# Fitting an antibody to the helices and loops of lin1916

The site on UPF0122 protein lin1916, from *Listeria innocua* serovar 6a, posed a problem of mixed chemistry. Its helices placed leucines and a tyrosine beside lysine and arginine, while its loops offered hydroxyls and backbone groups. An antibody had to cover the nonpolar surface while finding partners for any polar groups it shielded from water.

Target sequence: MFEKTNRMNLLFDFYQELLTTKQKSYVSFYYLDDYSLGEIAEEFEVSRQAIYDNIKRTEESLEKYEEKLGMLRKYQQREKLFDQLEAQLTKKNFLDEQVKDTLEQLKNID

Starting antibody Fv: VH: EVQLVQSGAEVKKPGSSVKVSCKASGGTSLNDATSWVRQAPGQGLEWMGVIIPLIEDPNYAQKFQGRVTITADESTSTAYMELSSLRSEDTAVYYCARGDPGESSDYALPYWGQGTLVTVSS VL: NFMLTQPHSVSESPGKTVTISCTRSSGSIKYYDVQWYQQRPGSAPTTVIYDNSKRPSGVPDRFSGSIDSSSNSASLTISGLKTEDEADYYCQSYDDSEFVLVFGGGTKLTVL

All structures here were computed, and the outcomes reflect predicted interface quality, not measured affinity. Numbering runs sequentially along each chain. Antibody residues carry the prefix VH or VL, and unprefixed residues belong to the target.

## The CDR3 loops

The first design combined VH P101→L with VL D96→E. The proline had no stable target contact, and the aspartate rested against A50. The pair ranked higher than the start and became the working design. VH L101 grazed E17, L18, L19 and T20, while VL E96 stayed against A50. Longer reach or a freer backbone may have helped, but neither substitution was tested alone.

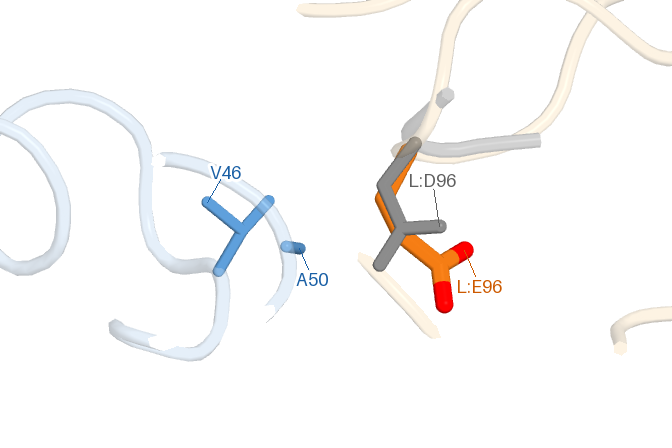
VL D96→E beside V46 and A50, with the old side chain in gray, the new one in orange and target residues in blue. These views use one predicted model apiece and draw its polar contacts as dashes; a bond that most other predictions lack is treated as absent in the text.

VH G102→N replaced a glycine whose backbone hydrogen-bonded to that of L19. The ranking was essentially unchanged, so glycine stayed. The asparagine made no lasting contact, but VH N31 gained a hydrogen bond to the L18 backbone, perhaps offsetting the loss.

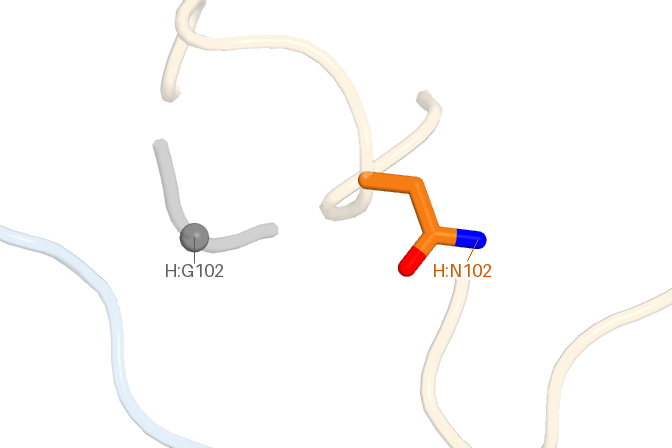
VH G102→N, with the old binder superimposed on the new pose and no target residue near enough to draw.

## CDR-H2 and the basic helix

VH N59 lay against R57, and VH N59→E put a negative charge there. This design ranked about level with the working design and was not kept. The glutamate formed a salt bridge with R57, but the pose shifted, and the losses included the VH D57 bridge to that same arginine and a hydrogen bond from VH D106 to T21. The new bridge seemed to be an exchange with little net gain.

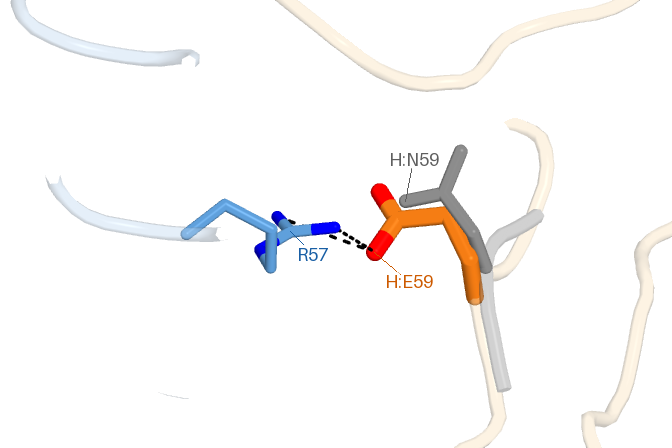
VH N59→E beside target R57.

VH N59→Y offered R57 an aromatic ring in place of the same asparagine. It was predicted to weaken binding and was dropped. The antibody could not be placed reliably, leaving its contacts unknown. Since glutamate had been tolerated, the ring's bulk was a plausible cause.

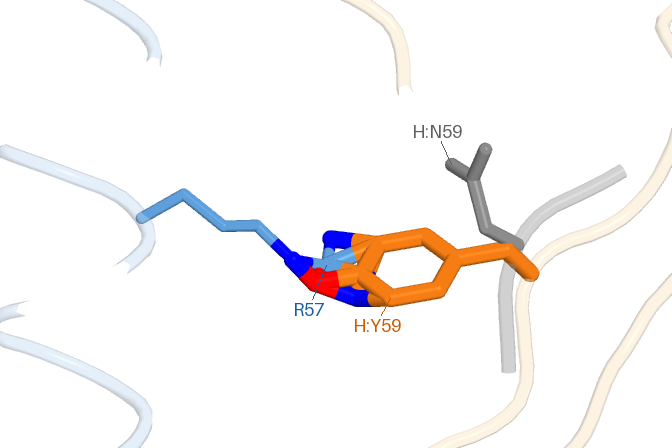
VH N59→Y with target R57.

VH P53→I changed a residue with no consistent hold on the target. The result ranked higher and became the working design. Isoleucine made no steady contact either, but neighboring VH L54 now reached L69, and VL E98 gained a hydrogen bond to N54. Because proline restricts the backbone, replacing it may have let the loop settle better against the helix.

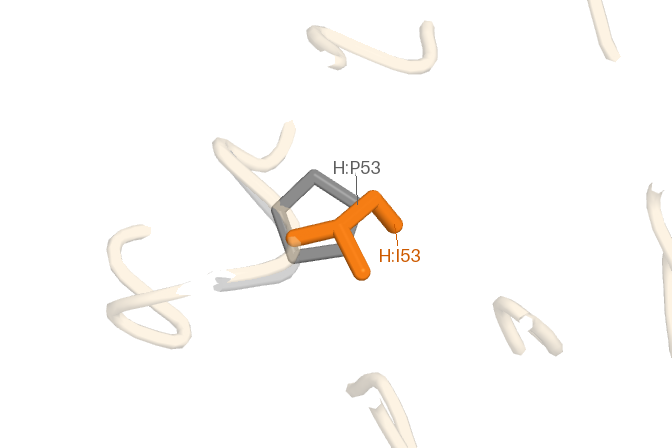
VH P53→I, with no target residue close enough to show.

The next design paired VH I55→F with VL S97→T. The isoleucine sat against K64 and Y65, and the serine only brushed N54. This combination ranked far lower and was discarded. Phenylalanine kept both partners, and the threonine backbone hydrogen-bonded to R57. Although other contacts also appeared, VH L54 lost L69, VL E96 lost A50, and VL E98 lost its hydrogen bond to T20. Added bulk may have disturbed the fit, though the blame could not be divided.

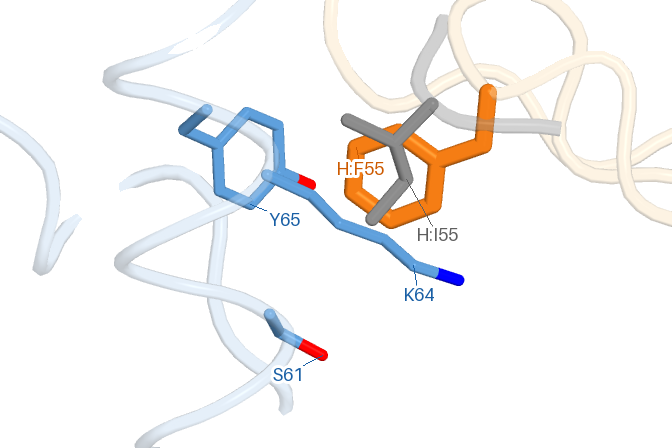
VH I55→F among target S61, K64 and Y65.

## The light-chain side

VL K30→Y replaced a lysine in glancing contact with E45. Predicted binding weakened, and the lysine was retained. Tyrosine found no stable partner, and the pose moved, separating VH L54 from K68 and L69 despite some gains elsewhere. A positive charge near E45 may have helped orient the antibody.

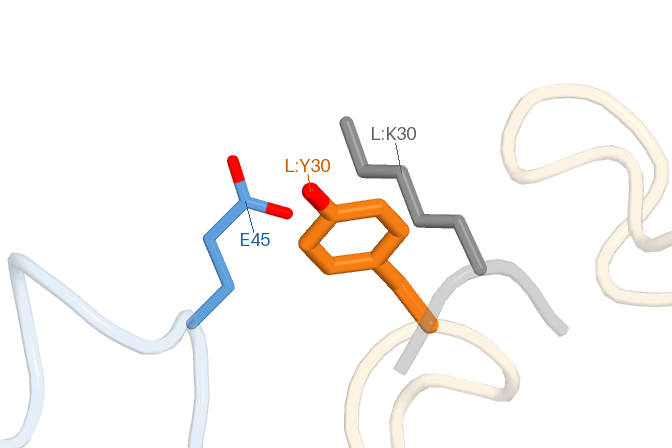
VL K30→Y near target E45.

VL E98→Q neutralized a glutamate that hydrogen-bonded to T20 and N54 and leaned on K22. The ranking hardly moved, and the working design stood. Glutamine preserved those bonds and added others to the backbones of K22 and Q23, while VH D106 lost its packing against T20. Hydrogen bonding therefore appeared to matter more than charge here.

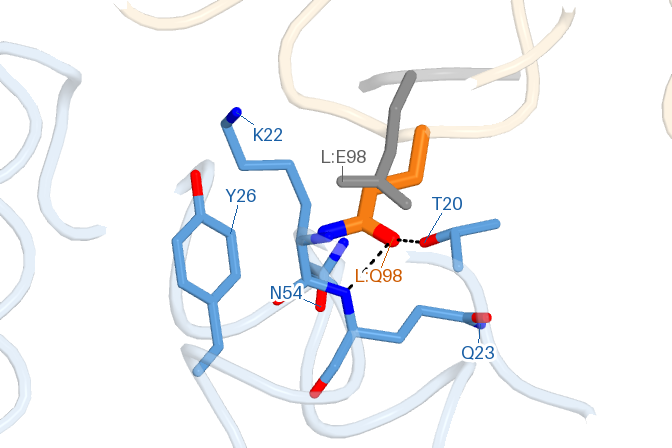
VL E98→Q with target T20, K22, Q23, Y26 and N54.

## The heavy-chain rim and hydrophobic patch

VH T28→F, in CDR-H1, altered a threonine that had no regular contact with the target. It was predicted to strengthen binding and joined the working design. The phenylalanine also lacked a steady partner, yet VH L101 settled against T20, and VL E96 gained contact with V46 and a hydrogen bond to S47. The effect looked indirect, and the contacts did not reveal how it reached the light chain.

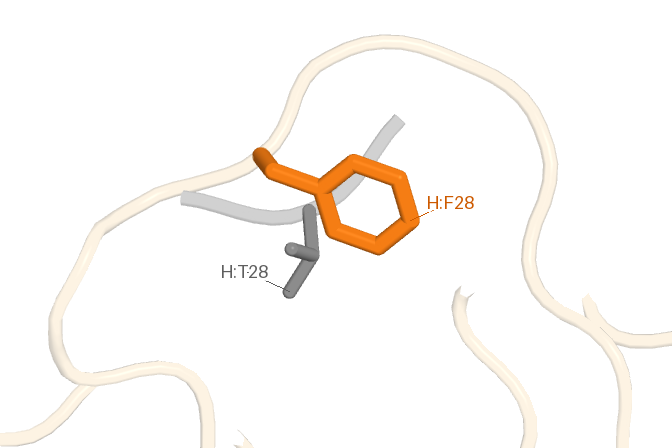
VH T28→F, with no target residue within drawing range.

VH L54→E and VH L101→Y came together. The first leucine covered Y65, K68 and L69, and the second touched T20. The design ranked far lower and was set aside. No dependable pose emerged. Burying a carboxylate on a largely nonpolar patch could have been costly even beside K68, but crowding by the tyrosine was also possible.

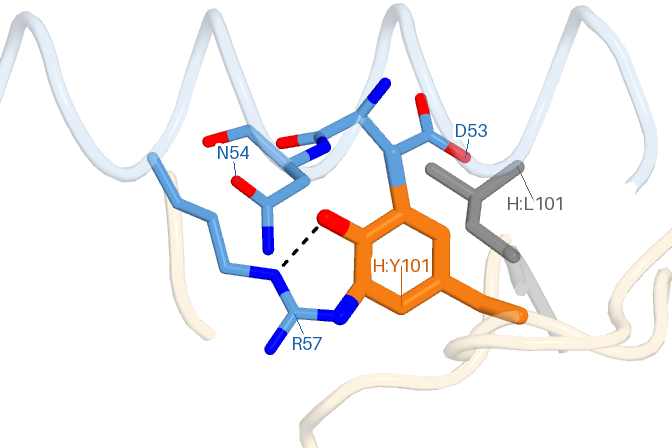
VH L101→Y, with the old binder overlaid on the new pose and target D53, N54 and R57 drawn.

## CDR-L1 and the edges of the contact surface

VL Y32→H was combined with VL D33→N. The tyrosine skimmed K22 and V46, while the aspartate had no persistent contact. Together they ranked lower, and neither was carried forward. Histidine grazed only K22, and asparagine made no steady contact. In the shifted pose, VH L101 left T20, VL E96 left V46, and VH E103 came close to E17, where the like charges probably repelled.

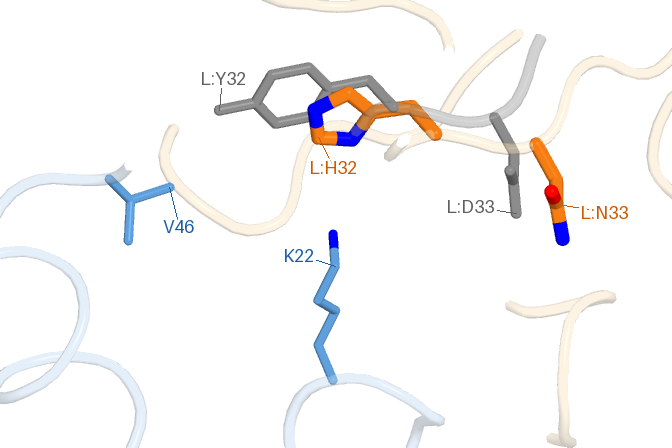
VL Y32→H and VL D33→N with target K22 and V46.

Another design joined VL Y32→H to VH I52→D, replacing the tyrosine near K22 and V46 along with an isoleucine that lightly touched Y65. The pair was predicted to weaken binding greatly and was rejected. Its placement on the target was too uncertain to interpret. A charge near the hydrophobic patch was a reasonable suspect, although the histidine's share remained unknown.

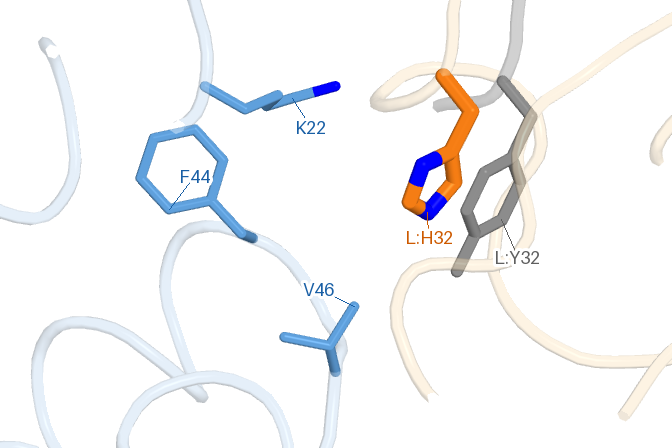
VL Y32→H beside target K22, F44 and V46.

VL D33→N was then made alone, removing the charge from a residue with no stable target partner. It ranked lower, so aspartate stayed. Asparagine likewise made no steady contact, but VH E103 again approached E17, VH L101 lost T20, and VL E96 lost V46 and S47. The aspartate may have organized nearby loops from within the antibody. Its replacement was enough to lower the ranking without the histidine.

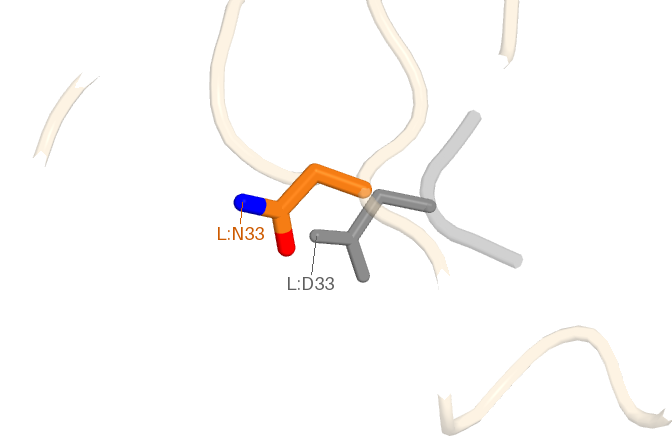
VL D33→N, with no target residue near enough to appear.

## CDR-H3 and the threonine pair

VH D106→L replaced an aspartate that nestled against T20 and hydrogen-bonded to both the side chain and backbone of T21. The design ranked far lower and was not adopted. The prediction gave no trustworthy pose. A leucine side chain cannot accept hydrogen bonds, so the loss of a polar anchor was the likely explanation.

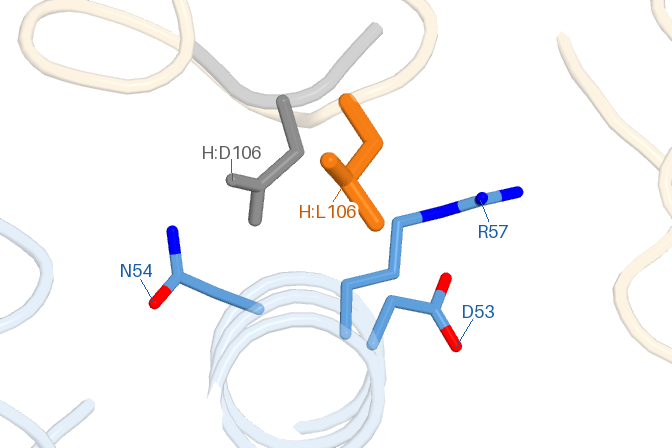
VH D106→L, with the old binder superimposed on the new pose and target D53, N54 and R57 shown.

## The whole interface

The best design carried VH T28→F, VH P53→I, VH P101→L and VL D96→E. It ranked far higher than the start, and its interface was predicted with moderate confidence.

Final sequence: VH: EVQLVQSGAEVKKPGSSVKVSCKASGGFSLNDATSWVRQAPGQGLEWMGVIIILIEDPNYAQKFQGRVTITADESTSTAYMELSSLRSEDTAVYYCARGDLGESSDYALPYWGQGTLVTVSS VL: NFMLTQPHSVSESPGKTVTISCTRSSGSIKYYDVQWYQQRPGSAPTTVIYDNSKRPSGVPDRFSGSIDSSSNSASLTISGLKTEDEADYYCQSYDESEFVLVFGGGTKLTVL

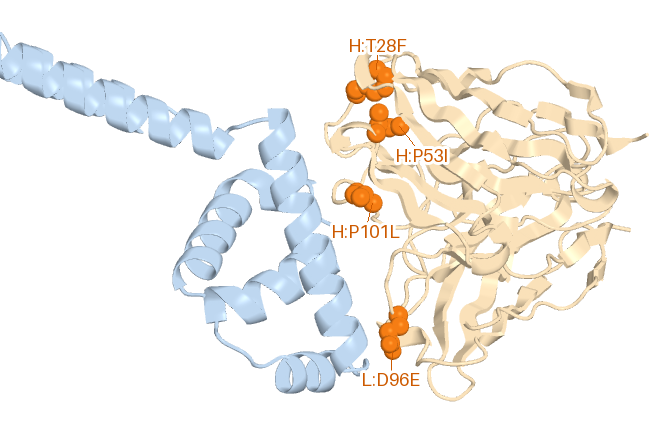
The final complex, with the target in pale blue, the binder in pale orange and the substituted side chains as orange spheres.

On the helical face, the predictions favored aliphatic side chains: VH L30 against L18 and L69, VH L54 against Y65, K68 and L69, and VH I55 against S61, K64 and Y65. Beside them, acidic VH D57 paired with R57 and K64, while VH position 59 suited a modestly sized polar residue better than tyrosine.

Around T20 and T21, they favored a hydrogen-bonding aspartate at VH 106 and either glutamate or glutamine at VL 98. The jointly introduced VH L101 and VL E96 met T20 and the V46–A50 stretch, respectively. Residues with little or no direct contact also counted, with VH F28, VH I53, VL K30 and VL D33 each preferred to the alternative tried.

The predictions argued against making VH 106 nonpolar or removing the charges at VL 30 and VL 33. More tentatively, because these substitutions came in pairs, they disfavored acids at VH 52 and VH 54 and aromatic bulk at VH 55 and VH 101.